# A minibinder against a cold shock CspA family protein

The starting design was a helical minibinder of 85 residues, modelled against the strands and loops of a cold shock CspA family protein from Micromonosporaceae.

Target sequence: MQGTIANFDPETRSGSLLLDDGTPLAFGADAFNRSGLRLLRLGQRVTVESDATGVVWRVLIPGVA

Starting binder sequence: MSLSEKTLEVLKEIAKGQFEAIGLSVSLVEEWYELAKKRGGNVRRAFLMMFSMANAEMKKNGFSPYTKIQLDAVYEMAIEEAKKQ

Predicted starting complex, target first:
């Protein structure tokens, strides 16, 4: 799934995003930490991976391993 | 600066951040920002012009463009961000 970053708090390493259909999702520090990124910026497009319960498991930038 | 000008600058920085993250030229975004400003008109029209060109460049390079729903959301997010400045 792809989405767009709506906010990111660098102190908590958590935030929220909007999927391409407009569905809002929150993500926590664990999902962010799995990205290997140092930060996320407002309006940045991301790939979203969710677990079987629909919880965001990892957030990635397309084209970055 | 006015809220309108601040909003357009936030939108430029969003496009630049996106391009930097995926390895596309941020200088293209600067050029599109300057073109959009020179055409005049309102901030929303300038935003749509700039992001239309950004979307085209992303598509050429195999990246998914911003959808209409996402463009509307990005515009609202930029207004809110500009109010903080």
């Amino acid at each position: 799934m792809q989405g767009t970053i709506a906010n990111f708090d660098p102190e908590t390493r958590s935030g929220s995003l909007l999927l391409d259909d407009g569905t809002p999702l929150a993500f926590g520090a664990d999902a962010f930490n799995r990205s290997g990124l140092r930060l996320l910026r407002l309006g940045q497009r991301v790939t979203v991976e969710s677990d079987a319960t629909g919880v965001v498991w990892r957030v990635l930038i397309p084209g970055v391993a | 600066m006015s809220l309108s000008e601040k909003t357009l600058e936030v939108l430029k920085e969003i496009a630049k951040g996106q391009f930097e993250a995926i390895g596309l030229s941020v200088s293209l975004v600067e050029e599109w920002y300057e073109l959009a400003k020179k055409r005049g008109g309102n901030v929303r029209r300038a935003f749509l012009m700039m992001f239309s060109m950004a979307n085209a460049e992303m598509k050429k390079n195999g990246f998914s463009p911003y959808t209409k729903i996402q463009l509307d959301a990005v515009y609202e997010m930029a207004i809110e961000e500009a109010k903080k400045q």

The binder met the target with helix 1, helix 4 and the loop leading into helix 4. On helix 1, Ile14 lay against the target's Leu42 and Gly43, Gln18 reached the backbone of Arg45, Glu20 paired with Arg41, and Ala21 touched Ile61. The loop, from Phe63 to Thr67, ran past the target's Pro62, Arg45, Gly43 and Asp20. Helix 4 set Ile69 beside the target's Asp21, Gln70 among Thr4, Asp20 and Arg45, and both Met77 and Glu81 against Leu42.

All structures and outcomes here came from a structure prediction model and its scoring of the interface, and none was confirmed by experiment.

## Helix 1 beside the target's Arg41 and Leu42

With the replacement I14L, computed binding went down. Ile14 had rested on both Leu42 and Gly43 of the target, whereas leucine reached only Leu42. The two side chains are equal in size and similarly hydrophobic, so the difference probably lay in shape, with isoleucine's branch near the backbone fitting better against the glycine.

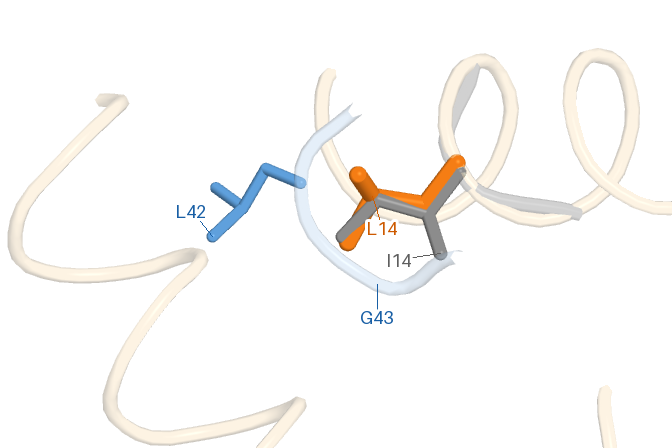
I14L beside target Leu42 and Gly43, with the old side chain in gray, the new one in orange and the target's residues in blue. Throughout, dashed lines are the polar contacts of just the one model drawn; the discussion ignores those that don't recur across predictions.

E20Q left the score about where it was. Glutamine gave up the salt bridge to the target's Arg41 and found no lasting contact in its place, which suggested that the charge pair contributed little. The starting design remained the running best.

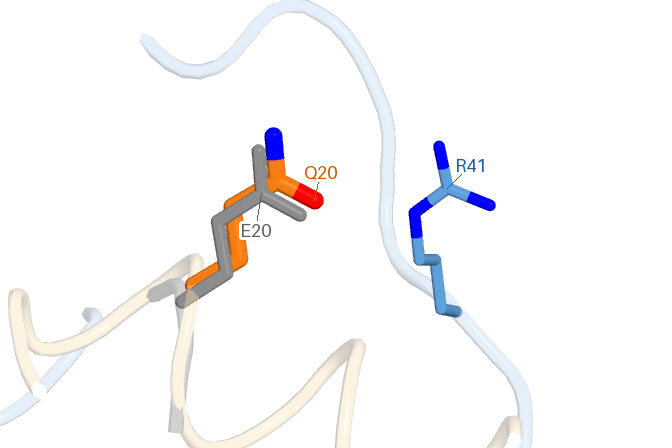
E20Q, shown with the target's Arg41.

## Around the target's Asp20 and Arg45

The modelled interface improved with Q70M, and this variant became the running best. Gln70 had made hydrogen bonds to the target's Thr4, Asp20 and Arg45. Methionine lost these, stayed against Asp20 and added contact with Leu18 and Leu19, while the binder's Thr67 lost touch with Asp20. A flexible nonpolar chain may have gained more from the leucines than glutamine had from hydrogen bonds, which must compete with water.

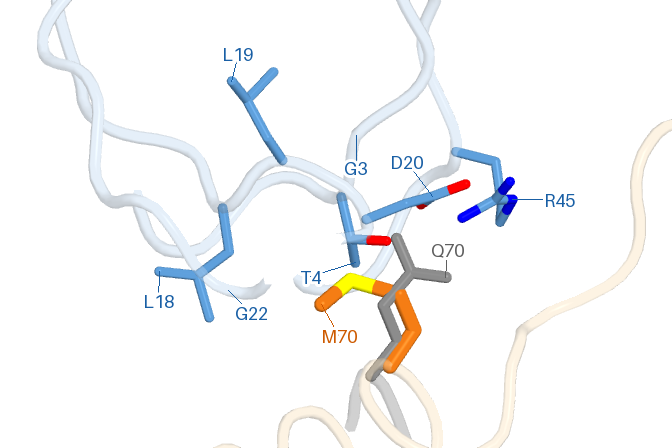
Q70M among target Gly3, Thr4, Leu18, Leu19, Asp20, Gly22 and Arg45.

Combining I22F with M70K gave a variant far inferior by the score. The model could not place it reliably, so there were no new contacts to read. Ile22 had only grazed the target's Ile61 and Pro62, while Met70 had lain on Leu18, Leu19 and Asp20. A bulky ring at the former site or a positive charge near the target's Arg45 could have been responsible.

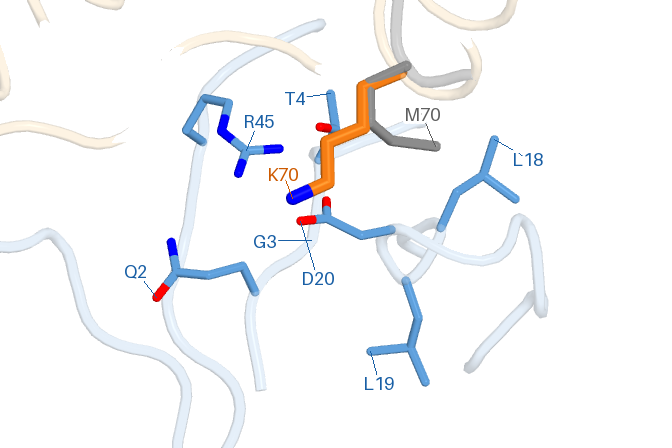
M70K laid onto the earlier design's pose, with target residues including Thr4, Leu18, Asp20 and Arg45.

Q18L together with I22E was also expected to hurt badly, and the binder's position was again uncertain. Gln18 had lain along the target's Arg45 and hydrogen-bonded to its backbone, a bond that a leucine side chain cannot make. Glutamate at 22 would have brought a charge close to the target's nonpolar Ile61 and Pro62. The two possible costs could not be separated.

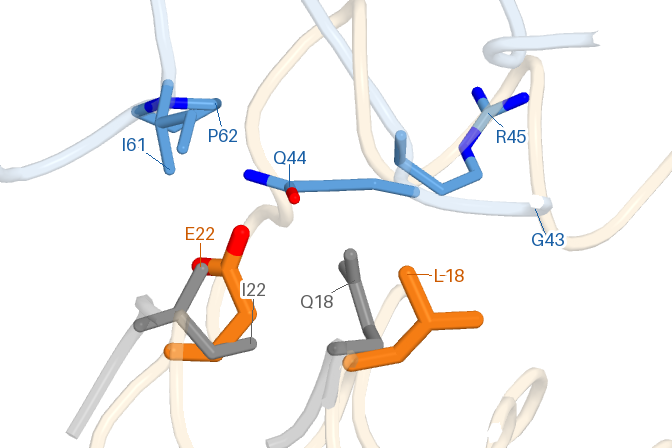
Q18L and I22E laid onto the earlier design's pose, near target Gly43, Gln44, Arg45, Ile61 and Pro62.

When P65G and M70T were made together, computed binding went up, and both were carried forward in the new running best. Gly65 kept the backbone hydrogen bond that proline had made to the target's Arg45. Thr70 left the target's Leu18 and Leu19 and sat against Thr4 and Asp20, while the binder's Thr67 regained contact with Asp20 and hydrogen-bonded to its backbone. A more flexible loop, a smaller residue at 70, or both may have let this stretch settle closer, but neither replacement was tried alone.

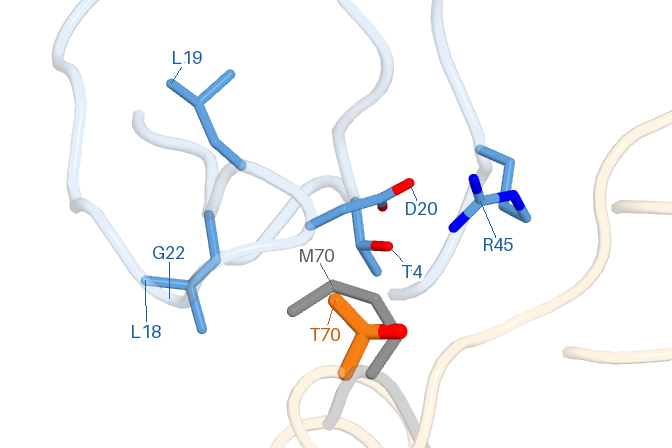
M70T with the target's Thr4, Leu18, Leu19, Asp20, Gly22 and Arg45.

On that background, T70H made the modelled interface deteriorate sharply. Histidine actually touched more of the target than threonine had, adding Gly3 and Leu18 and forming hydrogen bonds to Thr4, Arg45 and the backbones of Leu18 and Leu19. However, the binder's Ser64 lost its backbone hydrogen bond to Arg45. The rigid ring may have been accommodated at the expense of the neighbouring loop.

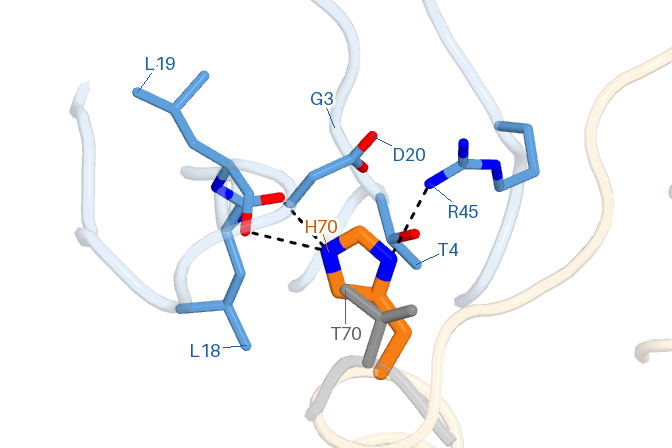
T70H surrounded by target Gly3, Thr4, Leu18, Leu19, Asp20 and Arg45.

## The two helices along the target's Leu42 to Arg45

The pair I14R and E81R sent computed binding far down. Ile14 and Glu81 had both leaned on the target's Leu42, and the variant had no dependable placement. Long, positively charged side chains would plausibly suit neither that hydrophobic residue nor the adjacent Arg41, although the share of each replacement was unknown.

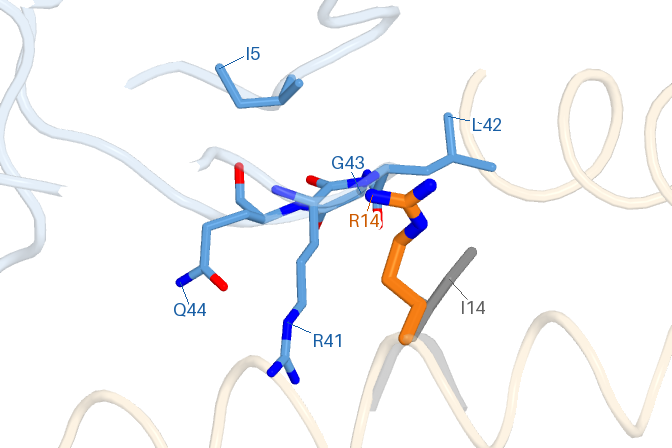
I14R laid onto the earlier design's pose, beside target Ile5, Arg41, Leu42, Gly43 and Gln44.

I14D, made alone, was far inferior by the score as well. The model no longer settled on a binding arrangement, so a change at 14 was enough to unsettle the prediction. Aspartate would have put a short, charged group where isoleucine had covered the target's Leu42 and Gly43. Together with the milder loss from leucine, this pointed to a site that needed hydrophobicity first and a matching shape second.

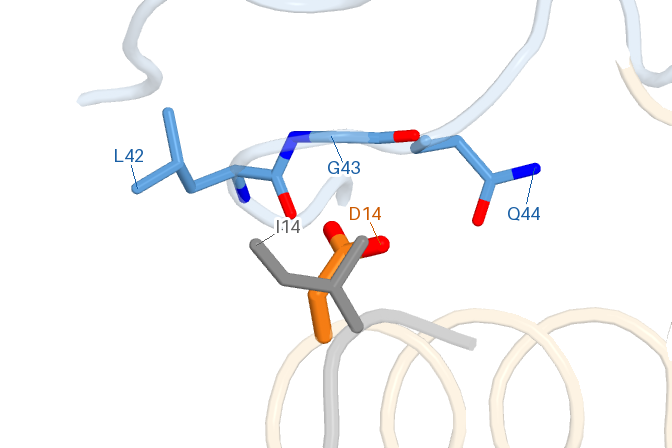
I14D next to the target's Leu42, Gly43 and Gln44.

Q18D with I69Y was predicted to destabilize the complex severely, and no trustworthy pose emerged. Aspartate may have been too short to reproduce Gln18's bond to the backbone of the target's Arg45, or tyrosine too large for Ile69's place against Asp21. Both variants that removed Gln18 fared badly, but each carried another replacement, so the case for glutamine stayed circumstantial.

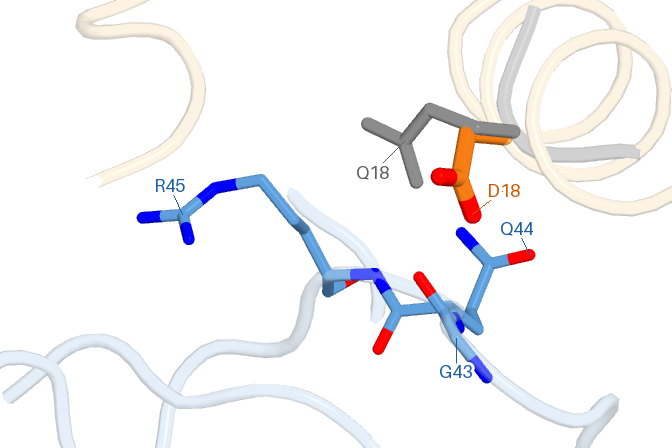
Q18D laid onto the earlier design's pose, with target Gly43, Gln44 and Arg45.

M77L made no appreciable difference to computed binding. Leucine touched the target's Ala6 and Leu42 just as methionine had, so this spot appeared to accept either medium-sized hydrophobic side chain. The running best kept Met77.

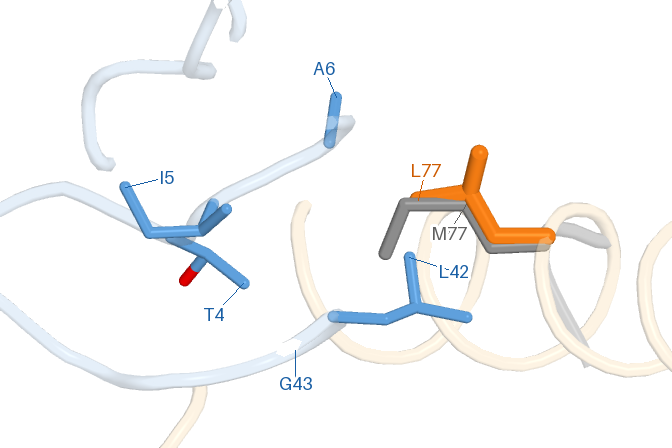
M77L facing target Thr4, Ile5, Ala6, Leu42 and Gly43.

## The binder's loop and the helical positions around it

The modelled interface deteriorated greatly with T67Q and E81S. Thr67 had nestled against the target's Asp20 and bonded to its backbone, and Glu81 had touched Leu42. The longer glutamine might have overshot its partner and the shorter serine fallen short, but the variant's pose was too uncertain to show either.

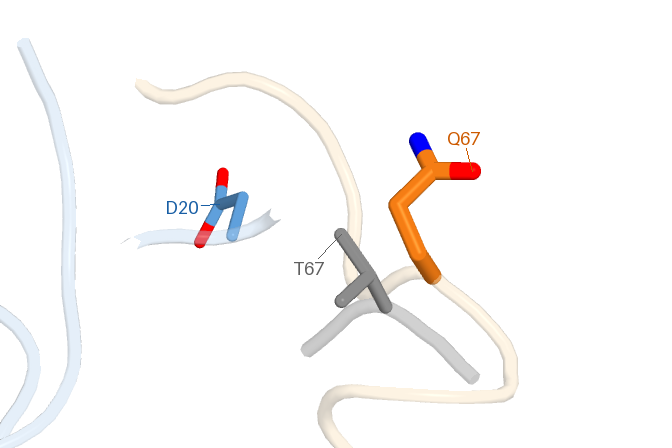
T67Q beside the target's Asp20.

Y66K combined with V74I was expected to hurt a great deal. Tyr66 had lain against the target's Arg45 and hydrogen-bonded to the backbone of Gly43, whereas Val74 had only brushed Thr4 and Gly43. This variant could not be positioned with confidence either. Exchanging an aromatic ring for a positive charge beside an arginine was a plausible cause, though crowding at 74 could not be excluded.

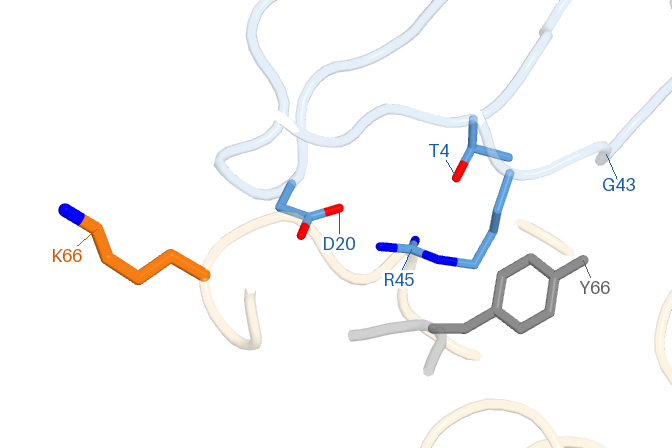
Y66K laid onto the earlier design's pose, among target Thr4, Asp20, Gly43 and Arg45.

E20L scored about level with the running best and was not kept. The salt bridge to the target's Arg41 gave way to a glancing contact with the same residue. As with glutamine, losing the charge cost little, perhaps because water already weakened the pairing.

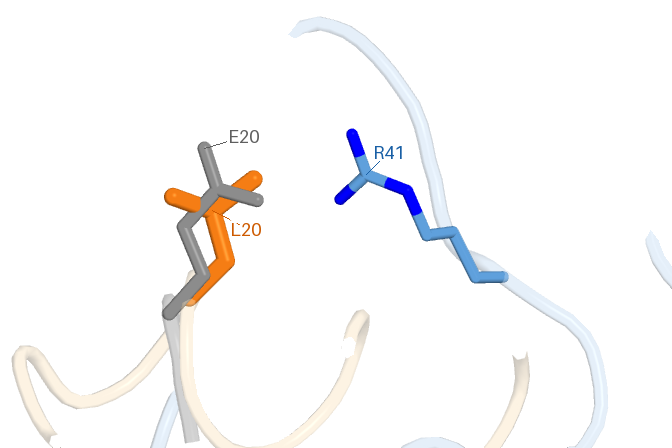
E20L, shown with the target's Arg41.

Computed binding fell steeply with S64P and A73L. Ser64 had hydrogen-bonded to the target's Arg45 through both backbone and side chain. Proline, which has neither an amide hydrogen nor a hydroxyl, rested on Pro62 instead. Leu73 made fuller contact with the target's Leu18 than alanine had, and the binder's Phe63 reached the target's Val64. Meanwhile, binder residues Ala21 and Ile69 parted from Ile61 and Asp21, and Thr67 lost its bond to the Asp20 backbone. Such scattered losses suggested a shift of the whole binder, which either replacement could have caused.

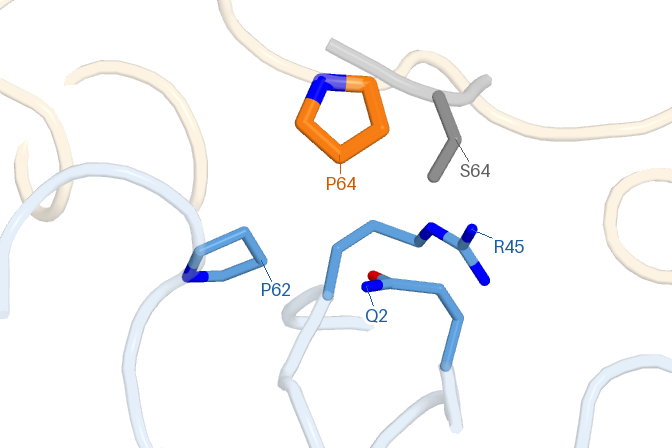
S64P near target Gln2, Arg45 and Pro62.

G17P with F63N was predicted to destabilize the complex strongly. The local contacts did not explain this: Asn63 still touched the target's Pro62, and Pro17 met Arg41 more fully than glycine had. Elsewhere, the binder's Glu20, Ala21 and Glu81 lost their respective contacts with Arg41, Ile61 and Leu42. Proline may have distorted helix 1, though removing the phenylalanine ring could also have mattered.

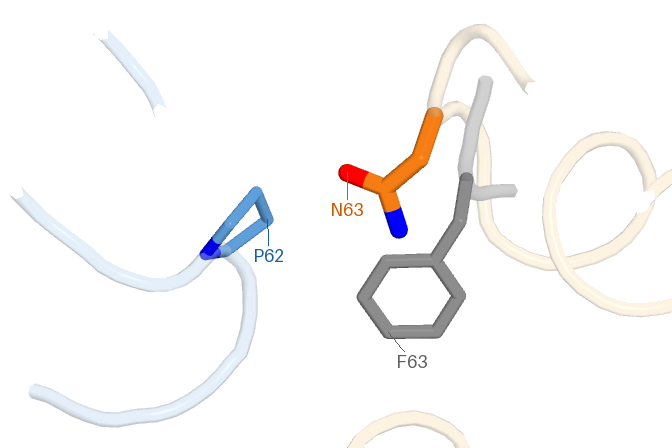
F63N against the target's Pro62.

## The whole interface

The best design overall was the variant made with P65G and M70T, which differed from the start by P65G and Q70T. It was far superior to the starting design by the score, and its interface was predicted with confidence.

Final binder sequence: MSLSEKTLEVLKEIAKGQFEAIGLSVSLVEEWYELAKKRGGNVRRAFLMMFSMANAEMKKNGFSGYTKITLDAVYEMAIEEAKKQ

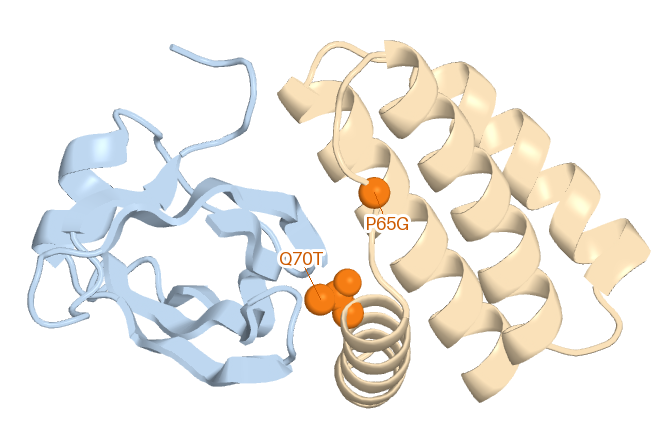
The whole final complex, with the target in pale blue, the binder in pale orange and the side chains that differ from the start as orange spheres.

The predictions favored a binder that covered the target's Leu42 and Gly43 with hydrophobic side chains and held Arg45 and Asp20 through a closely fitting loop. Binder position 14 did best with isoleucine, while 77 accepted methionine or leucine. At 70, methionine outscored glutamine, and threonine paired with Gly65 did better still. Gln18, Ser64, Tyr66 and Thr67 supplied hydrogen bonds, largely to the target's backbone, and Phe63 and Ile69 added nonpolar contact. These looked worth keeping, although each was changed only alongside another residue. The charge at 20 appeared dispensable.

The predictions argued most directly against aspartate at 14 and histidine at 70. Less certainly, they disfavored new positive charges near the target's arginines and proline at 17 or 64. Extra contacts at one position did not raise computed binding in the variants where the loop lost hydrogen bonding to the target's Arg45.